# Shaping a nanobody against a Streptomyces ATP-binding protein

An isoleucine on a strand of the target, an ATP-binding protein from Streptomyces, offers a binder two things at once: a backbone to pair with and a hydrophobic side chain to rest against. Our binder is a nanobody, and both chains are numbered sequentially, without antibody numbering. All structures and binding effects here are computed and would need experiments to confirm them.

Target: MDESSGDRGLGRPGAAPALETSLTLDGDGSRIAQARHLAAAFLTKVKAECGTPVAADTVQIVQLIVSELVTNARKYAPGPALLRLRTTGPVLRVELWDSNPVLPAAEAPDPSRIRRHGLEIVAALARAITVEQTSVGKRITADVTLATA

Starting nanobody: DVQLVESGGGLVQPGGSLRLSCAASGFTFSSYPMGWFRQAPGKEREFIGAINDDGKVIYYAVSEKGRFTISRDNSKNTLYLQMNSLRPEDTAVYYCAAWSSHEVSADENGVAYWGQGTLVTVSS

Here is the predicted structure of the unmutated complex.
């Protein structure tokens, strides 16, 4: 991370306040409800602590993005995963790390459908999606605009 | 005739930055997923990343570790690769690639069109 932006809790001058929360996704199928509740609670904190206006339909959009990312991980990347939400103000970053480093590729029936790898709904709702391989899996990042002023 | 023409390569010092461009012609650029590969001397061609047709979904291979950014401008029929914090290990010929309008693969087997390549050399 950029030294000037993200050193929360260590008192670095000039850094914008950062809020973040996370949820480990390692159980069977009931974590989607928890992830949606986490998203709503987090956005309530963002309104209260950062003063960022967050409309009710933005909360619903973020909850839907979170549901789709968790569903995607269960479908295509069974195993441990981590959901994280972070913001510095005008942009919410929704991140999901999973345990399958394989990008959508390479075999029938649909090895080459990047836009159809379960991310179509997220892409319609988010500003952008980035998928990055890690040594143990993937990180999927969806950016959602929060600032209205 | 389909053409993909890379530019922006050259010699750069470690820690430096380069922006590669790939100008496309001869097909409907906005309907095709695009991407970048590279090939270092004596090595196999390596996937760097891909971007879907409207630019909203971007995939990156682990090898660049967040130093590279892929983007596209469909109004200019141009694909970009921004490379930061360059290292000697990034020395390679960089290739622009286009998949068919309905398929993208992280390996070369699904690539419909290749560019000629542009050389990037990272050396003191």
């Amino acid at each position: 991370m950029d030294e000037s932006s993200g050193d929360r809790g260590l008192g670095r001058p000039g850094a914008a306040p950062a809020l973040e929360t996370s949820l480990t996704l390692d159980g069977d199928g009931s974590r989607i409800a928890q992830a949606r509740h986490l998203a709503a609670a987090f956005l309530t904190k963002v309104k209260a602590e950062c003063g960022t206006p967050v409309a009710a339909d933005t909360v619903q959009i973020v909850q839907l993005i979170v549901s789709e990312l968790v569903t995607n991980a269960r479908k295509y990347a069974p195993g441990p995963a981590l959901l994280r939400l972070r913001t510095t103000g005008p942009v919410l970053r929704v991140e999901l790390w999973d345990s399958n480093p394989v990008l959508p590729a390479a075999e029938a029936p649909d090895p080459s459908r990047i836009r159809r790898h379960g991310l179509e709904i997220v892409a319609a709702l988010a500003r952008a999606i980035t998928v990055e391989q890690t040594s143990v899996g993937k990180r999927i990042t969806a950016d959602v605009t929060l600032a209205t002023a | 005739d389909v053409q993909l023409v890379e530019s922006g390569g050259g010699l750069v010092q470690p820690g430096g930055s380069l922006r590669l461009s790939c100008a496309a012609s001869g097909f409907t650029f906005s309907s095709y997923p695009m991407g970048w590969f590279r090939q270092a001397p004596g090595k196999e061609r390596e996937f760097i990343g891909a971007i879907n047709d409207d630019g909203k979904v971007i995939y990156y291979a682990v090898s660049e570790k967040g130093r590279f950014t892929i983007s596209r401008d469909n109004s200019k029929n141009t694909l970009y690769l921004q490379m930061n914090s360059l290292r000697p290990e990034d020395t390679a010929v960089y290739y622009c690639a286009a998949w068919s309008s309905h398929e993208v693969s992280a390996d070369e087997n699904g690539v419909a069109y290749w560019g000629q390549g542009t050389l990037v050399t990272v050396s003191s």

That isoleucine is target I129. At the start, binder K56, I58 and Y60 form backbone hydrogen bonds along target I129, V131 and Q133, like a neighboring strand in a sheet. Binder V57 leans on target I129, while binder F47 and Y59 meet L103 in a target loop.

## Step 1: P33I and V57I

Replacing P33 in CDR1 and V57 in CDR2 with isoleucines lowers predicted affinity. Beforehand, P33 has no lasting target contact and V57 touches target I129. The variant cannot be placed reliably, so contacts do not explain the loss. The starting design remains the running best.

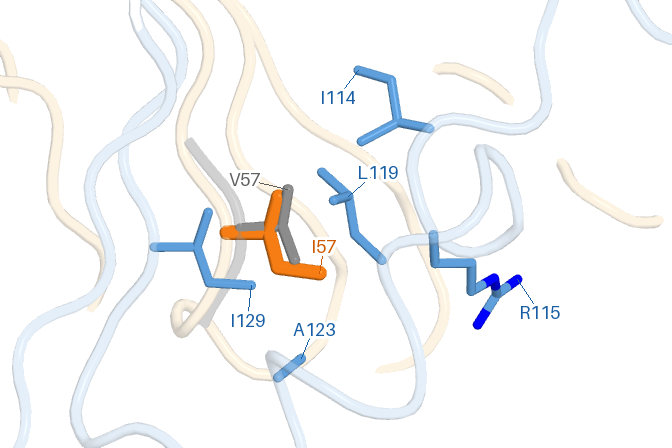
V57I overlaid on the earlier pose near target A123 and I129, with the old side chain gray, the new one orange and target residues blue. The close-ups each come from a single predicted structure, whose polar contacts are dashed; a bond that most other predictions lack is treated as absent in the text.

## Step 2: V57I and V104R

V57I with V104R comes out ahead in the prediction and becomes the running best. Where valine reaches only target I129, isoleucine also reaches L119, E120 and A123. In CDR3, binder position 104 merely trades a glancing contact with target P104 for one with A105. Fuller packing by the extra carbon at 57 is a plausible explanation, although neither replacement is tested alone.

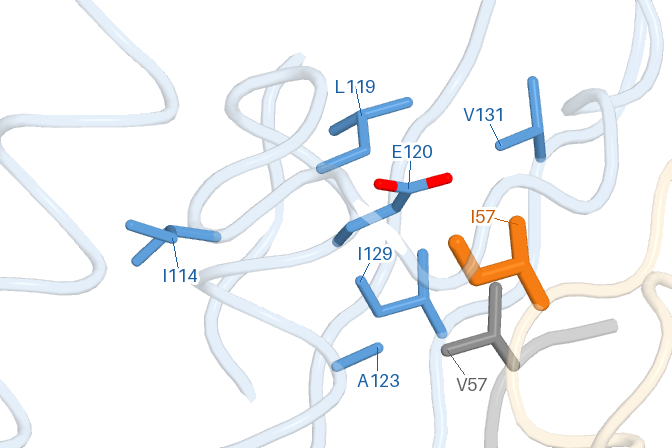
V57I among target L119, E120, A123 and I129.

## Step 3: P33G and I57T

With P33G and I57T, predicted affinity is far lower, and neither is kept. No dependable pose emerges. Threonine would bring a shorter, polar side chain to the largely hydrophobic patch around target I129, and glycine may loosen CDR1.

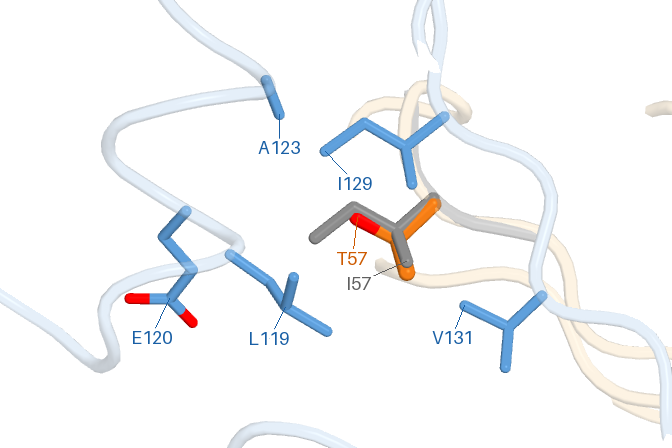
I57T overlaid on the earlier pose beside target L119, A123 and I129.

## Step 4: I57L and I58L

I57L and I58L leave predicted affinity about the same, so the running best stands. Binder L57 retains only target I129 from the patch that isoleucine covers, a loss with little apparent cost. Binder L58 preserves the bonds to target I129 and V131, which run through the backbone.

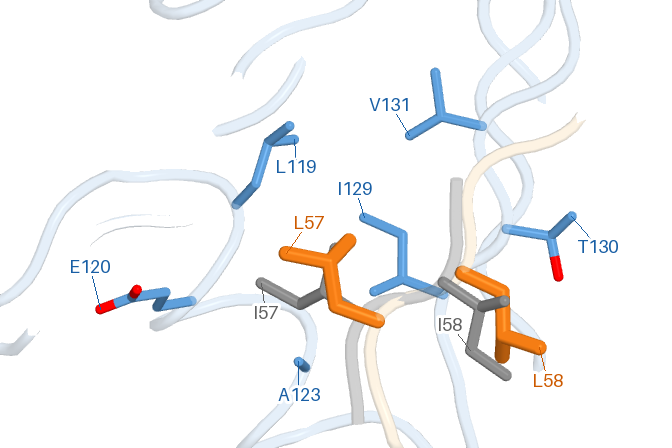
I57L and I58L beside target A123, I129, T130 and V131.

## Step 5: I57N, Y59I, S101I and A106G

Together, I57N, Y59I, S101I and A106G fall far behind in the prediction and are dropped. In the running best, I57 covers the hydrophobic patch and Y59 lies against target P104 and V131, while binder S101 and A106 make little or no contact. Disturbed CDR2 packing is a reasonable suspect, but there is no trustworthy pose to check.

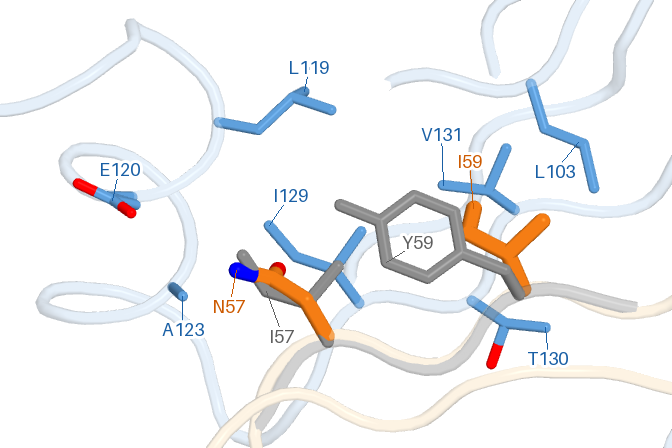
I57N and Y59I overlaid on the earlier pose near target L103, I129 and V131.

## Step 6: I58T and S101L

Predicted affinity drops sharply with I58T and S101L, leaving the running best unchanged. Binder I58 pairs with the target strand, whereas S101 has no regular partner. The variant's placement is uncertain, and we cannot assign the loss to either replacement.

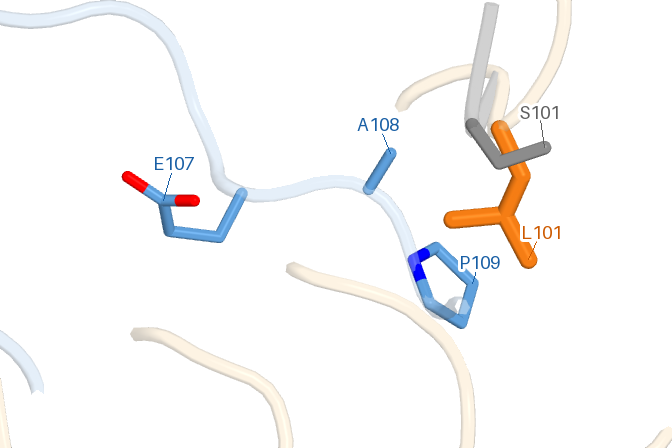
S101L overlaid on the earlier pose near target E107, A108 and P109.

## Step 7: I57D and I58Y

The pair I57D and I58Y comes out far behind in the prediction and is set aside. No reliable complex results. In the old arrangement, aspartate would put a negative charge against target L119 and I129 and near acidic E120, which is probably costly. The bulky tyrosine may contribute too.

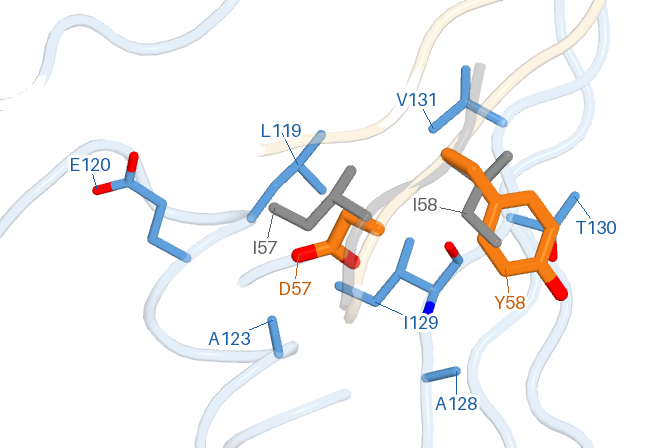
I57D and I58Y overlaid on the earlier pose beside target L119, E120, I129 and T130.

## Step 8: R104F

R104F alone makes little difference to predicted affinity, and arginine stays. Binder R104 only grazes target A105, while phenylalanine settles against target R115. The pose shifts, however, and binder I57 loses target E120, so gain and loss may cancel.

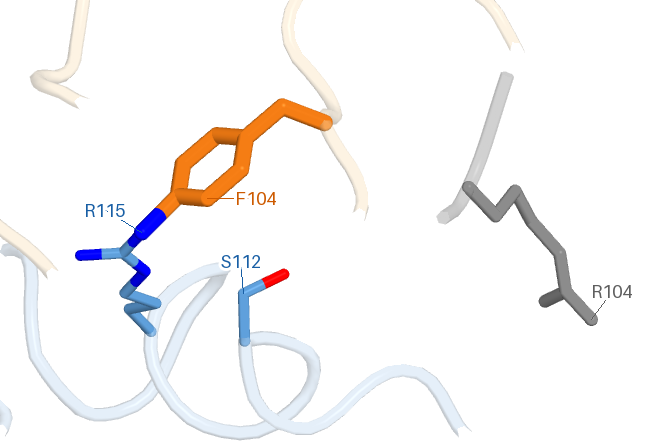
R104F near target S112 and R115, with the old binder overlaid on the new pose.

## Step 9: I58T and A106V

Predicted affinity is higher with I58T and A106V, and both are carried forward. Binder T58 keeps the strand pairing and adds hydrogen bonds to target T130 and the backbone of I129. Threonine is branched like isoleucine, which suits a strand, but also carries a hydroxyl. Binder position 106 moves from brushing target A105 and A106 to brushing I114. Since I58T also appears in the losing step 6, its companion evidently matters.

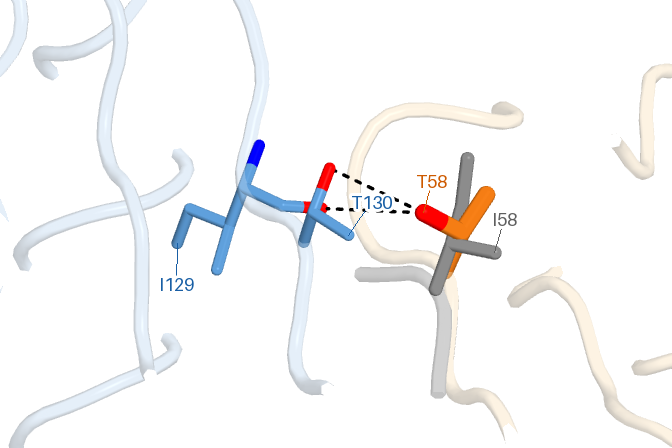
I58T beside target I129 and T130.

## Step 10: S105Y

S105Y puts the design far ahead in the prediction and joins the running best. Serine only skims target A105 and I114. Tyrosine rests against target A105, and the two backbones form a hydrogen bond. This gain belongs to a single replacement, perhaps because the larger side chain helps seat CDR3 along the target loop.

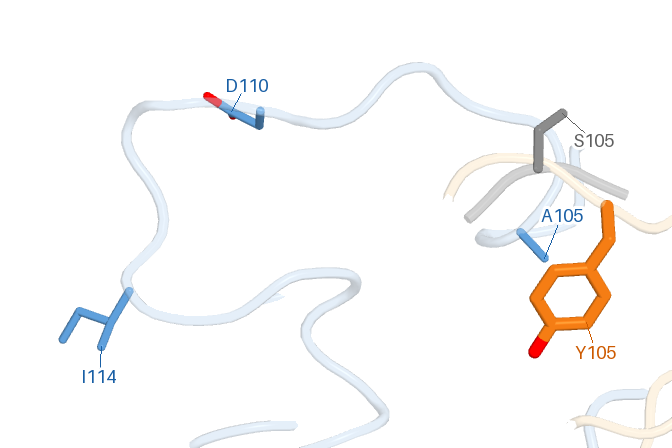
S105Y near target A105, D110 and I114.

## Step 11: Y32R, P33I, Y105I and D107N

Combining Y32R, P33I, Y105I and D107N raises predicted affinity, giving a new running best. Binder I33 reaches target A105, which proline does not. Binder I105 gives up the tyrosine's contacts with that alanine and lies against target V102. Binder positions 32 and 107 have no steady partner before or after.

Elsewhere, binder N52 and D53 gain hydrogen bonds to the backbones of target A106 and A108, respectively. Binder T58 loses its bond to target T130, and V106 its packing against target L103. A broader hold on the loop may explain the gain, but no single replacement can claim it.

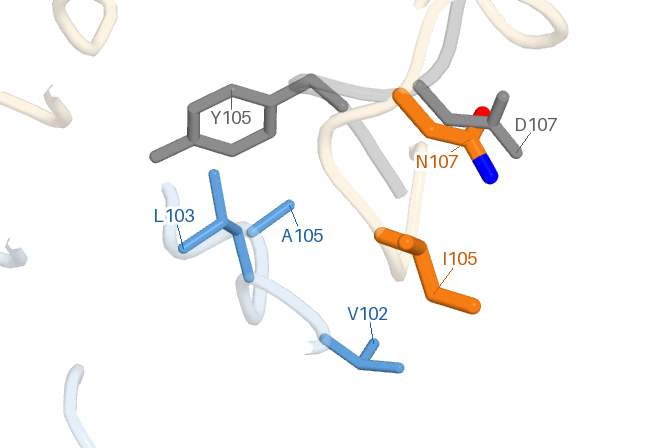
Y105I and D107N near target V102, L103 and A105, with the old binder overlaid on the new pose.

## Step 12: N52Y and Y59V

N52Y with Y59V gives much lower predicted affinity and is discarded. Binder V59 still touches target L103 and V131, but lacks the tyrosine's hydrogen bonds to the backbones of P104 and A106. Binder Y52 bonds to target P104 instead of A106 and leans on A105. The pose shifts, and binder I33 and D53 lose loop contacts, suggesting that these interactions depend on one another.

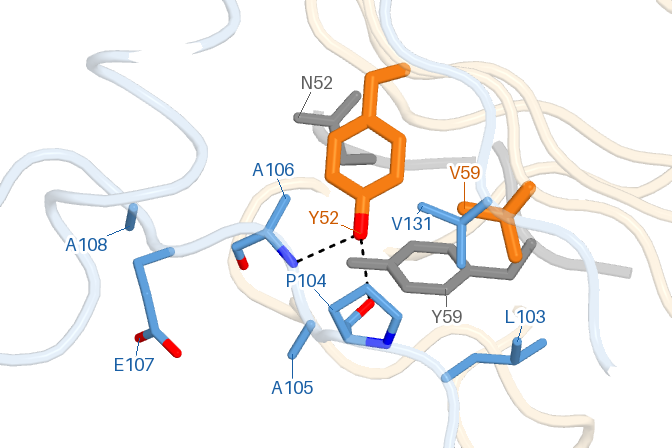
Y59V and N52Y beside target L103 through A108 and V131.

## Step 13: I57P and V106I

The prediction places I57P with V106I far behind, so the running best holds. There, binder I57 touches target A123 and I129, while V106 pairs with the backbone of target L103 and touches A105. The variant has no convincing pose. Proline may distort the pairing strand, though an effect of the larger side chain at 106 cannot be excluded.

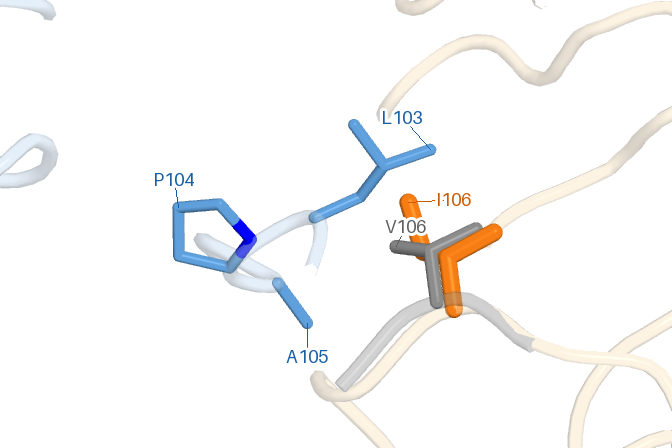
V106I overlaid on the earlier pose near target L103, P104 and A105.

## Step 14: D53R, D54L, Y59F and V106G

Predicted affinity is lower after D53R, D54L, Y59F and V106G, and none is retained. Binder R53 makes a salt bridge with target E107, but L54 and G106 lose their predecessors' contacts. Binder F59 still packs, yet has no hydroxyl to bond with the loop backbone. Binder I33, N52 and R104 also lose loop interactions. The new charge pair apparently cannot make up for all this.

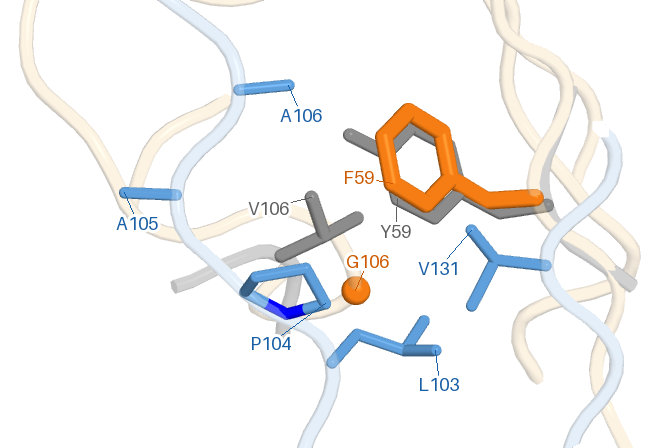
Y59F and V106G beside target L103 through A106 and V131.

## Step 15: N52I and I105Y

N52I and I105Y come out roughly level in the prediction and are not adopted. Binder I52 exchanges a hydrogen bond to target A106 for packing against it, and Y105 meets target V102 as isoleucine does. Both positions seem to allow alternatives, unless opposing effects cancel.

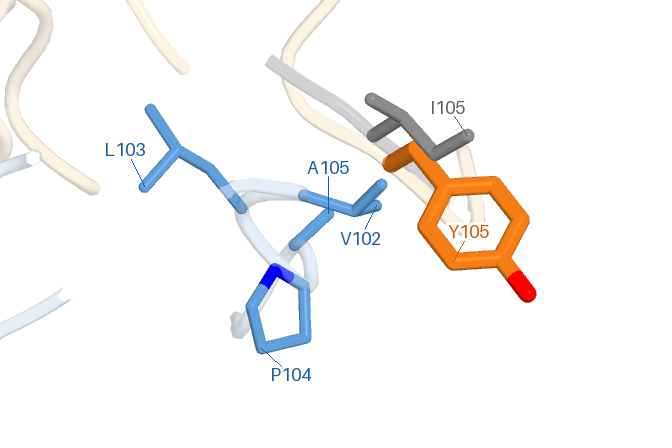
I105Y beside target V102 through A105.

## Step 16: N52H, D53S, R104A and V106T

With N52H, D53S, R104A and V106T, predicted affinity falls steeply, and the running best is unchanged. The original residues all hydrogen bond to the target loop's backbone. The variant sits differently: binder H52 and S53 meet target D57, binder A104 grazes target R36, and T106 has no stable partner. These contacts appear to be a poor substitute for the loop.

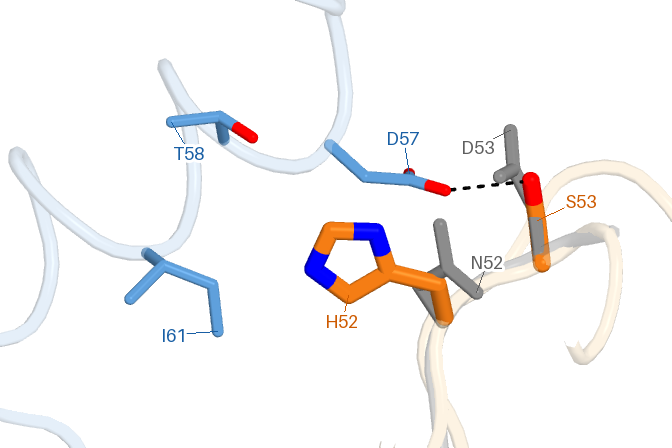
N52H and D53S near target D57, T58 and I61, with the old binder overlaid on the new pose.

## Step 17: D54N and E108I

D54N and E108I leave predicted affinity essentially unchanged and are not carried forward. Binder N54 touches target A108 just as aspartate does, and binder position 108 has no steady contact either way. Neither negative charge seems essential.

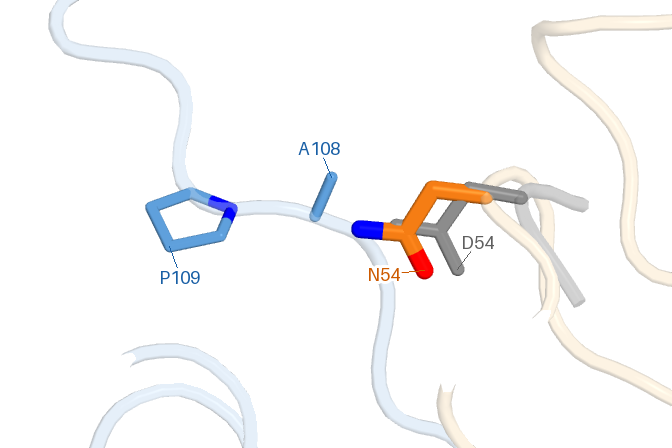
D54N beside target A108 and P109.

## What this target wants from a binder

The best design overall comes from step 11. It carries Y32R, P33I, V57I, I58T, V104R, S105I, A106V and D107N, with a confidently modelled interface and far higher predicted affinity than the start.

Final nanobody: DVQLVESGGGLVQPGGSLRLSCAASGFTFSSRIMGWFRQAPGKEREFIGAINDDGKITYYAVSEKGRFTISRDNSKNTLYLQMNSLRPEDTAVYYCAAWSSHERIVNENGVAYWGQGTLVTVSS

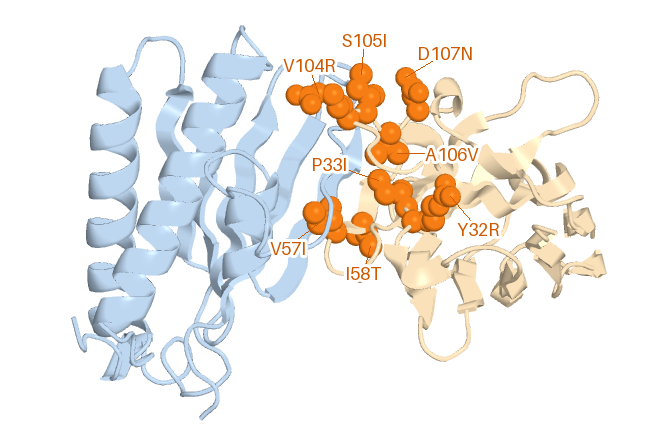
The final complex, with the target pale blue, the binder pale orange and side chains that differ from the start as orange spheres.

The predictions favor a binder that holds both the strand and the neighboring loop. Binder K56, T58 and Y60 pair with the backbone from target I129 to Q133, and position 58 accepts threonine, isoleucine or leucine in suitable company. Binder position 57 is best served by a hydrophobic side chain such as isoleucine, facing target A123 and I129.

Along target V102 to A108, the predictions favor tyrosine at binder position 59, offering both a ring and a hydroxyl, with hydrophobic packing from I33, F47, V106 and isoleucine or tyrosine at 105. Binder N52, D53, R104 and V106 add hydrogen bonds to the loop's backbone.

Designs with a polar residue or proline at binder position 57, without Y59, or with several loop bonds removed all fall behind in the prediction. Each carries multiple replacements, so these patterns to avoid are inferences.